# Substitutions in a minibinder against a Solitalea (2Fe-2S)-binding protein

The surface covered by the binder ran from histidine-bearing loops, across a patch of polar and basic residues, to an aromatic-rich tail. It belonged to a (2Fe-2S)-binding protein from Solitalea, possibly represented here by a single domain. The binder had 67 residues and three helices. All structures and binding outcomes below were computational predictions, and none came from an assay.

Target sequence: MAEKWIRIDSIEWIKTDVAQNYSIGISIINGRKVCIVKTGEELHAVQNSCPHAGGNLSHGWMEENMLICPIHRHKYNLLTGRGAEQQGDCLKTYELKQTDEGVFIKFTRSFLNPFNWFK

Starting binder sequence: GLEELSDIIQDAMIYLQDQGMLEPDSRQMRQMKRARKRALAKYEATGLSEEEIAAEFIRIAKEILAQ

The two are predicted to dock like this:
Amino acid sequence: MAEKWIRIDSIEWIKTDVAQNYSIGISIINGRKVCIVKTGEELHAVQNSCPHAGGNLSHGWMEENMLICPIHRHKYNLLTGRGAEQQGDCLKTYELKQTDEGVFIKFTRSFLNPFNWFK
Amino acid sequence: GLEELSDIIQDAMIYLQDQGMLEPDSRQMRQMKRARKRALAKYEATGLSEEEIAAEFIRIAKEILAQ
């Protein structure tokens, strides 16, 4: 089973920037921490641990389409996951769908077996 | 390919971080990042399969966590 859709039951909103029209929060889904960013009416989901040093991205901020890690200020494009030019890293993004029954997130193949790797 | 291997290793590191097994900005985190870079470089430099390189990375990650 390479993928499945899971309902996001709750989002803990940590930051709202009215002037720049975005909010950043966190959701924990089956033990996975997912950073949720709302820009206007759109929702984006990315890994919560910064790929540079493991910082908490939900405690960061946005500059245009770039999510900024609060530890070393590494920047990641929310749409593509790509780090800024000099970083050479990439942020994992997750597919979302918004329905009348809620917001769902799709987990992909690599999340399916992590327990076997470290048991 | 390289992109698949990178994704596999990234998901392993995300799992460890989410479980609280890797502290942010720690020596173990830096060791994991170096191990990731070496694994990707080894894949490009050798004919080893994605599975072989990923298995080696996981073994190294377990050693790092045992420190």

At each step, a script made substitutions in the best binder so far, called the parent sequence, and the variant was compared with that parent.

## The first helix and the adjoining loop

Step 1 combined I8L, Y15L and D18F in the binder's first helix. I8 had rested against target W117, Y15 against target P114, F115 and F118, and D18 had hydrogen-bonded to the backbone of target K33. Predicted binding was weaker, and the starting sequence was kept. The variant could not be placed reliably. Losing an aromatic ring or a hydrogen bond might have mattered, but the substitutions could not be separated.

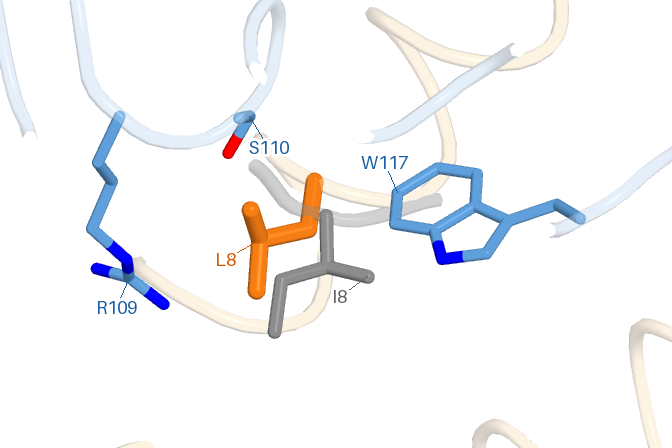
I8L, overlaid on the parent's pose, near target R109, S110 and W117, with the old side chain gray, the new one orange and target residues blue. These views use one predicted model apiece and draw its polar contacts as dashes; the text follows the consensus of the predictions, so the two can differ.

Step 2 introduced D7N, D18E and K33F. Binder D7 had grazed target K92 and S110, while binder D18 and K33 had hydrogen-bonded to the backbones of target K33 and H52, respectively. The variant was inferior by the score and was dropped. Its position was uncertain, although phenylalanine could not have supplied the lysine's side-chain hydrogen bond.

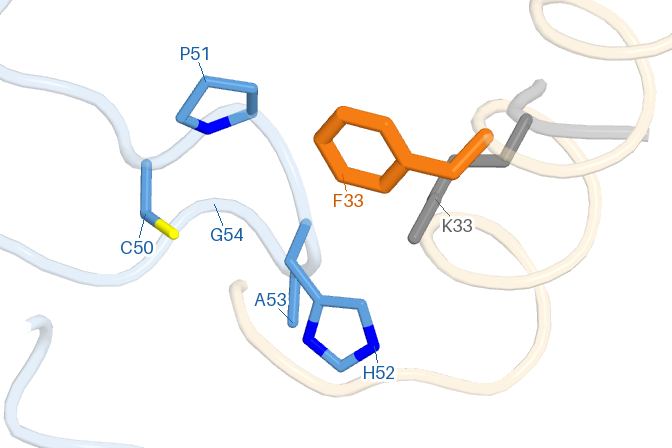
Binder K33F beside target residues C50 to G54.

Step 3 made the single substitution Q17H, where the first-helix glutamine had lain against target S49. Predicted binding was stronger, and the variant became the parent sequence. The histidine retained that contact and also reached target G54. Its flat, polar ring probably suited a surface of small residues.

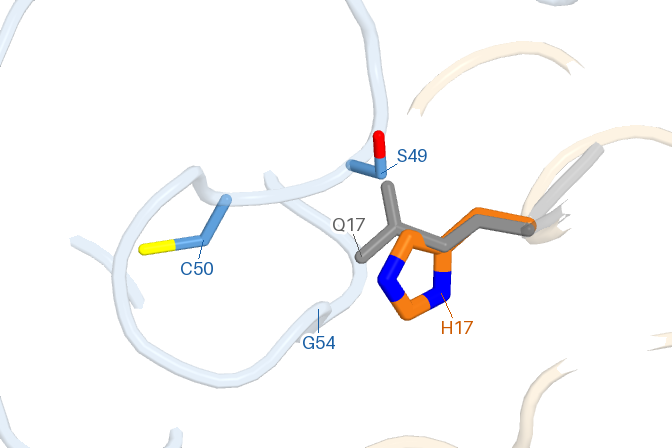
Q17H with target S49, C50 and G54.

In step 4, A12F was paired with I14E. Binder A12 had nestled against target W117 and F118, and binder I14 against target Q47 and K92. Predicted binding was much weaker, so neither was retained. No dependable arrangement emerged. The phenylalanine may have crowded the target's rings, or the glutamate may have replaced useful nonpolar surface despite the nearby lysine.

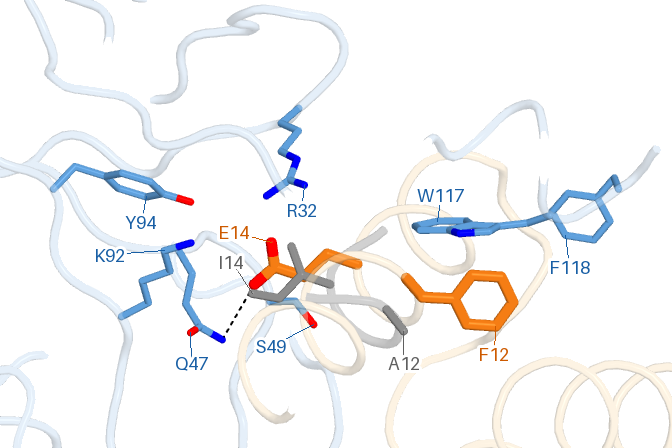
I14E and A12F among target R32, Q47, S49, K92, W117 and F118.

Step 5 brought together I14Y, H17F and D25I. Binder I14 had contacted target Q47 and K92, and H17 target S49 and G54. In the binder's loop, D25 had touched target A53 and H72, with a backbone-to-backbone hydrogen bond to A53. This combination was far inferior by the score and was discarded. With the complex poorly defined, no one substitution could be blamed.

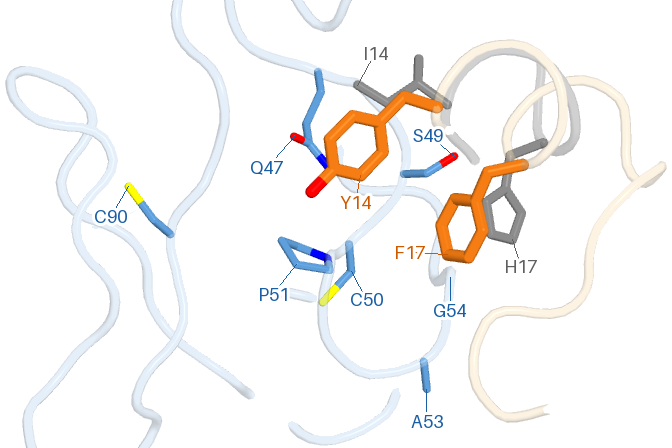
I14Y and H17F near target Q47, S49, G54 and C90.

Step 6 tested P24A alone, replacing a loop proline that had sat against target G54. The result was much weaker predicted binding, and the proline stayed. The variant lacked a trustworthy pose. Proline restricts the backbone, so its ring may have held the binder's loop in shape as well as providing contact.

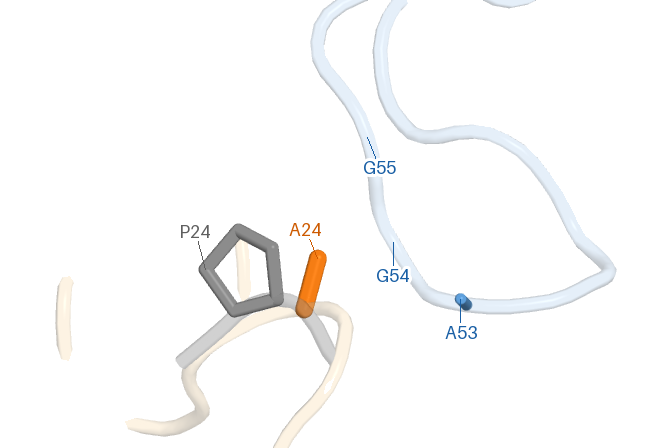
P24A, overlaid on the parent's pose, beside target A53, G54 and G55.

## The helical bundle and the aromatic tail

Step 7 joined R34E in the second helix with I58K in the third. Binder R34 had made no lasting target contact, whereas I58 had leaned on target W117 and F118. By the score the pair was far inferior, and it was rejected. Placement was unreliable. A lysine charge may have been unwelcome among aromatic rings, though the charge reversal at binder position 34 could also have contributed.

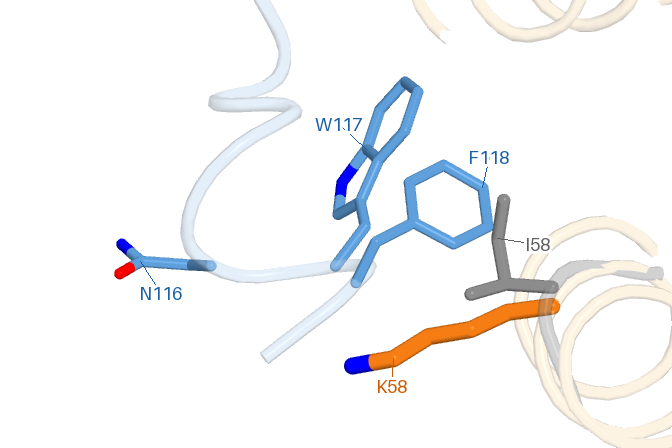
I58K, overlaid on the parent's pose, near target N116, W117 and F118.

Step 8 introduced A54L at a third-helix position with no persistent target contact. Predicted binding was much weaker, leaving the parent sequence unchanged. No convincing pose was found, and the contacts offered no explanation. In this parent, the larger side chain may have lacked room.

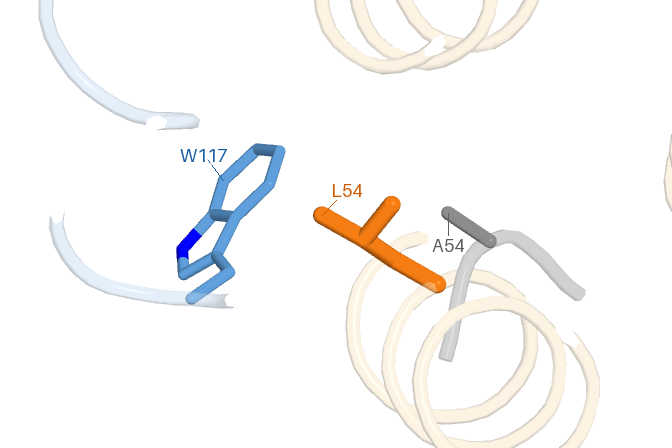
A54L with target W117.

In step 9, the substitutions were I14Q, Y15H and L65F. Binder I14 had adjoined target Q47 and K92, Y15 had met target P114, F115 and F118, and third-helix L65 had only brushed target F118. The variant proved far inferior by the score and was set aside. Its pose was unresolved. Greater polarity at two first-helix contacts was one possible cause, and added bulk at binder position 65 another.

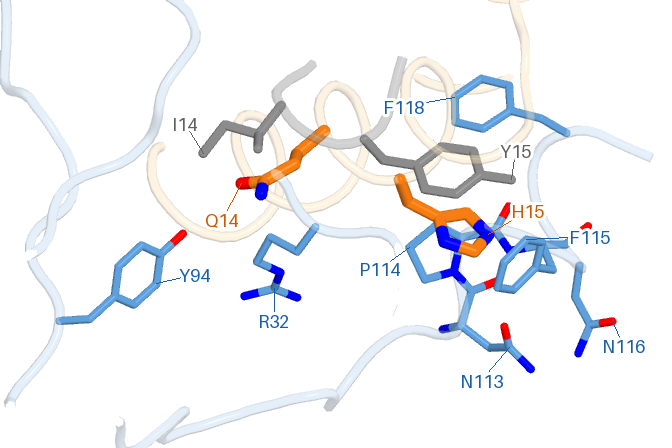
Y15H and I14Q, overlaid on the parent's pose, near target R32, Y94, P114, F115 and F118.

Step 10 combined M29H and K33R in the second helix with A55R in the third. Binder M29 had touched target A53, binder K33 had hydrogen-bonded to the backbone of target H52, and A55 had had no stable partner. Predicted binding was stronger, and all three were carried forward. Binder H29 kept the A53 contact and hydrogen-bonded to the H52 backbone, while R33 lay against H52 and R55 reached target F118.

The contacts with the target's tail also shifted. Binder A12, Y15 and L16 left F118, A12 gained P114 and F115, and Y15 gained a hydrogen bond to N113. Both the histidine's hydrogen bond and the arginine's reach toward an aromatic ring were plausible benefits, but neither was isolated.

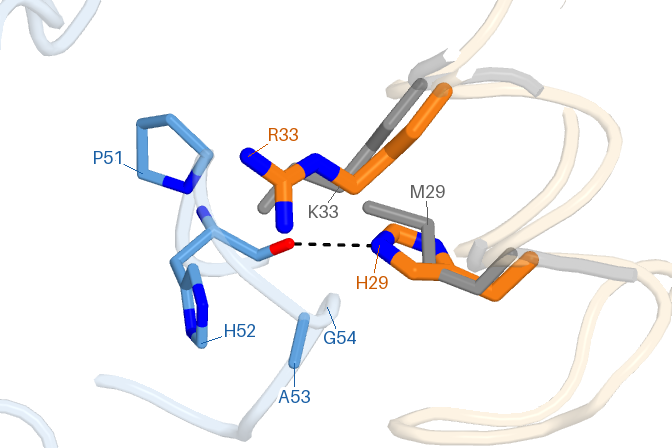
M29H and K33R beside target P51, H52, A53 and G54.

Step 11 paired A54L with I58A, one turn apart on the third helix. In the new parent, binder A54 had touched target F118, and I58 target F115 and F118. The variant was superior by the score and became the parent sequence. Binder L54 contacted target W117 and F118, and A58 contacted W117. In the first helix, D7 and D11 gained salt bridges to target R109, D11 left target S110, and A12 exchanged target F115 for W117.

The contrast with step 8 suggested that leucine's effect depended on its surroundings. Shrinking binder residue 58 may have made room, although the parent had also changed in step 10.

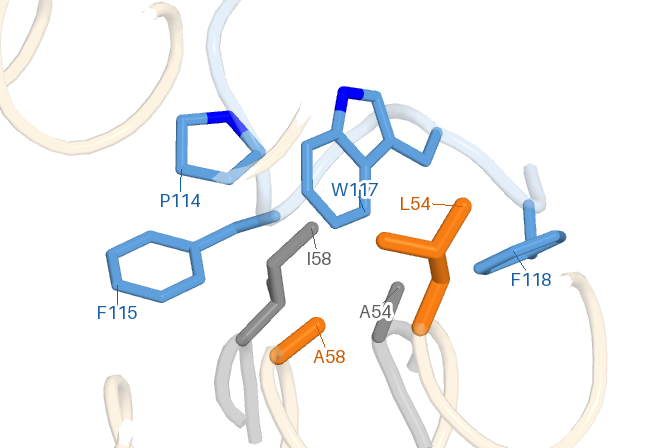
I58A and A54L among target P114, F115, W117 and F118.

Step 12 made L54F and L65M, where the binder's leucines had contacted target W117 and F118, and target F115, respectively. Weaker predicted binding followed, and both leucines were kept. Binder F54 met target P114 and W117, and M65 met target F118. Binder L16 lost target P114, M21 lost target F115, and R33 lost a hydrogen bond to target H52. The altered shapes may have seated the tail less favorably.

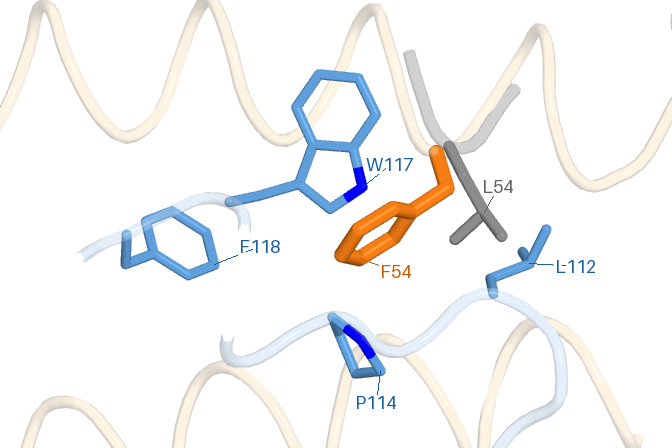
L54F with target L112, P114, W117 and F118.

## The central patch and the loops around it

Step 13 tested Y15E alone. By then, the binder's tyrosine had come to lie along target F111, L112, N113 and P114. Predicted binding was weaker, so the tyrosine remained. The glutamate still touched L112 and N113 and formed a salt bridge with target R32. Binder D11 and I14 also gained R32, but I14 and D18 lost target F111. The new charge pairs apparently did not compensate for the ring's broad contact.

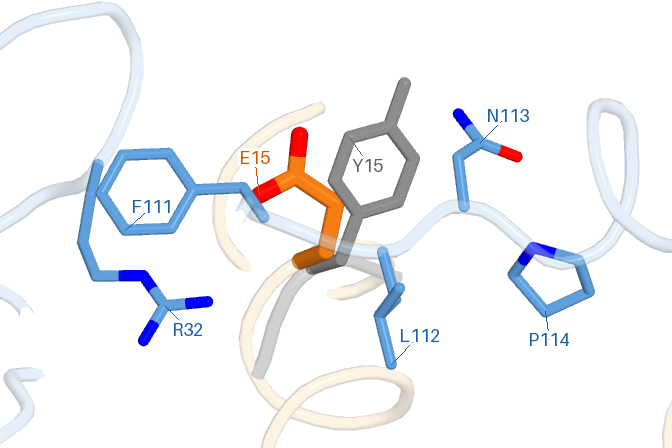
Y15E with target R32 and F111 to P114.

Step 14 comprised D11E, D25H and R55L. Binder D11 had formed salt bridges with target K92 and R109, D25 had contacted target A53 and I71, and R55 had rested on target F118. The set was far inferior by the score and was not adopted. Binder E11 paired with target R32 and K92 but merely touched R109, which gained a salt bridge to binder E4. Binder H25 kept the backbone hydrogen bond to A53 and exchanged I71 for target H72, and L55 stayed on F118. These modest rearrangements did not explain so large a decline.

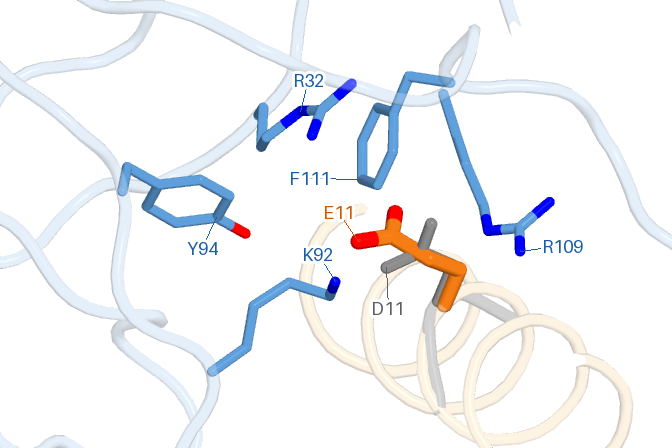
D11E among target R32, K92, Y94, R109 and F111.

In step 15, P24G replaced the binder proline next to target G54. Predicted binding was much weaker, and the parent sequence stood. No reliable complex was obtained. Together with P24A, this suggested that the loop relied on proline's rigidity or ring surface, which neither smaller residue offered.

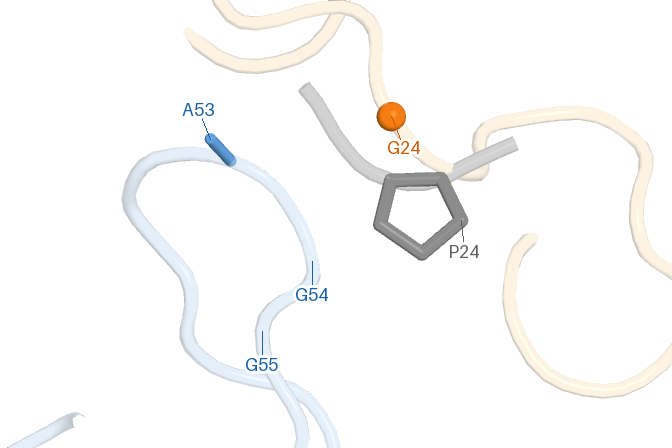
P24G beside target A53, G54 and G55.

Step 16 introduced D18Y. The binder's aspartate had hydrogen-bonded to the backbone of target K33 and touched both that residue and target F111. The score marked the variant as far inferior, and it was abandoned. Its placement was uncertain. A short carboxylate probably suited this backbone contact, consistent with the weaker predictions for the combinations containing D18F and D18E.

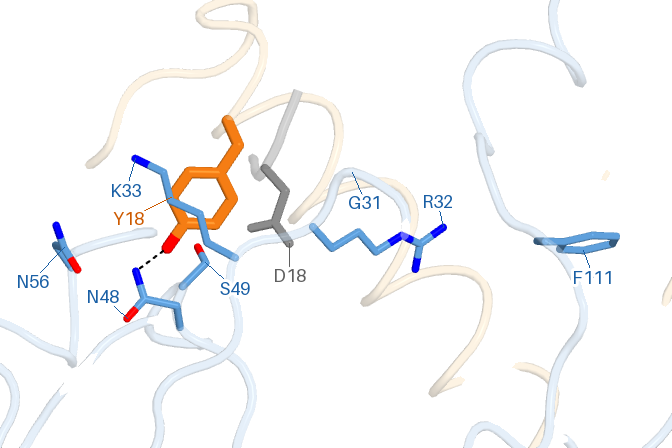
D18Y near target G31, R32, K33, S49 and F111.

Step 17 coupled G1S with H29K. The binder's terminal glycine had made no sustained target contact, while H29 had touched target H52 and A53 and hydrogen-bonded to the H52 backbone. Predicted binding was much weaker, and neither substitution was kept. The pose could not be trusted. Loss of the histidine was the likelier cause, given its contacts, but was not tested alone.

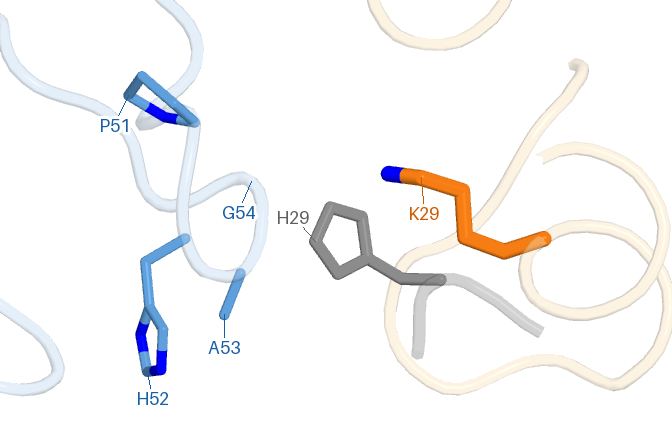
H29K beside target P51, H52, A53 and G54.

Step 18 combined Y15D and A58G. Binder Y15 had spanned target F111 to P114, and A58 had touched target W117. The variant was inferior by the score and was passed over. Binder D15 formed salt bridges with target R32 and R109, while G58 only skimmed target P114 and F118. Binder D11 gained bonds to R32 and the target's S110 backbone, but D7 lost its salt bridges to target K92 and R109, and I8 moved from W117 to target L112. As with Y15E, charge pairing may have been a poor exchange for the ring, although glycine could also have loosened the third helix.

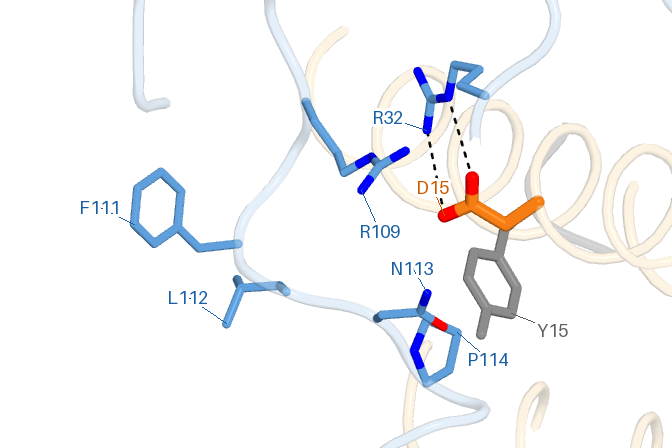
Y15D with target R32, R109 and F111 to P114.

Step 19 made Q19V in the first helix and K62F in the third. Binder Q19 had hydrogen-bonded to the backbone of target G31, and K62 had lain against target F115. Predicted binding was much weaker, and the parent sequence was retained. Neither new residue held a consistent target contact. Binder I14 and D18 also lost target F111, and Y15 lost target L112. Valine's inability to make the side-chain hydrogen bond, or loss of the F115 contact, could have been responsible.

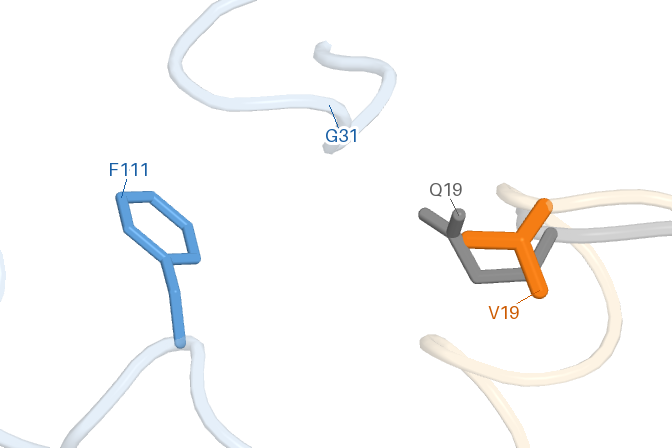
Q19V near target G31 and F111.

## The interface as a whole

The best design was that of step 11, carrying Q17H, M29H, K33R, A54L, A55R and I58A. Its predicted binding was much stronger than that of the starting binder, and its interface was modelled with confidence.

Final binder sequence: GLEELSDIIQDAMIYLHDQGMLEPDSRQHRQMRRARKRALAKYEATGLSEEEILREFARIAKEILAQ

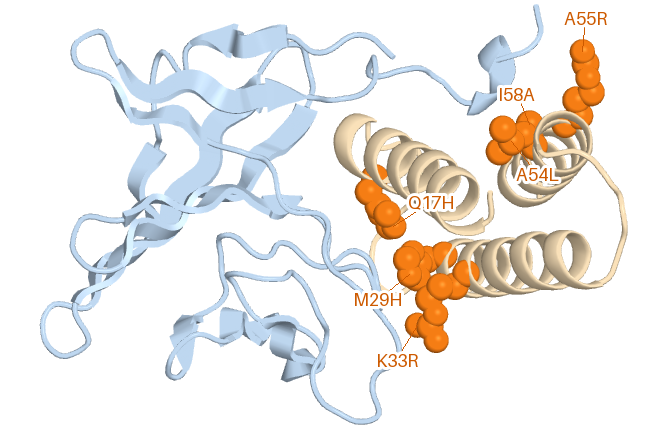
The final complex, with the target pale blue, the binder pale orange and side chains that differ from the start as orange spheres.

Across the target's central patch, the predictions favored a first helix of mixed character. Binder D7 and D11 supplied acidic partners for target K92 and R109, I14 provided nonpolar contact, and Q10, D18 and Q19 hydrogen-bonded to the target backbone at C90, K33 and G31. Single substitutions supported aspartate over tyrosine at binder position 18 and tyrosine over glutamate at position 15.

Against the target loop spanning S49 to G54, the predictions favored histidine at binder position 17 and proline at 24, followed by the backbone hydrogen bond of D25. Hydrogen-bonding H29 and R33 faced target H52, though their support came only from combinations. At the aromatic tail, the favored arrangement placed small binder A12 and A58, aliphatic L54 and L65, and long R55 and K62 around target P114, F115, W117 and F118.

The predictions argued against removing the binder's loop proline, putting an aromatic ring at position 18, or trading Y15 for salt bridges. They also cautioned against adding bulk beside the target's aromatic tail without regard to neighboring side chains.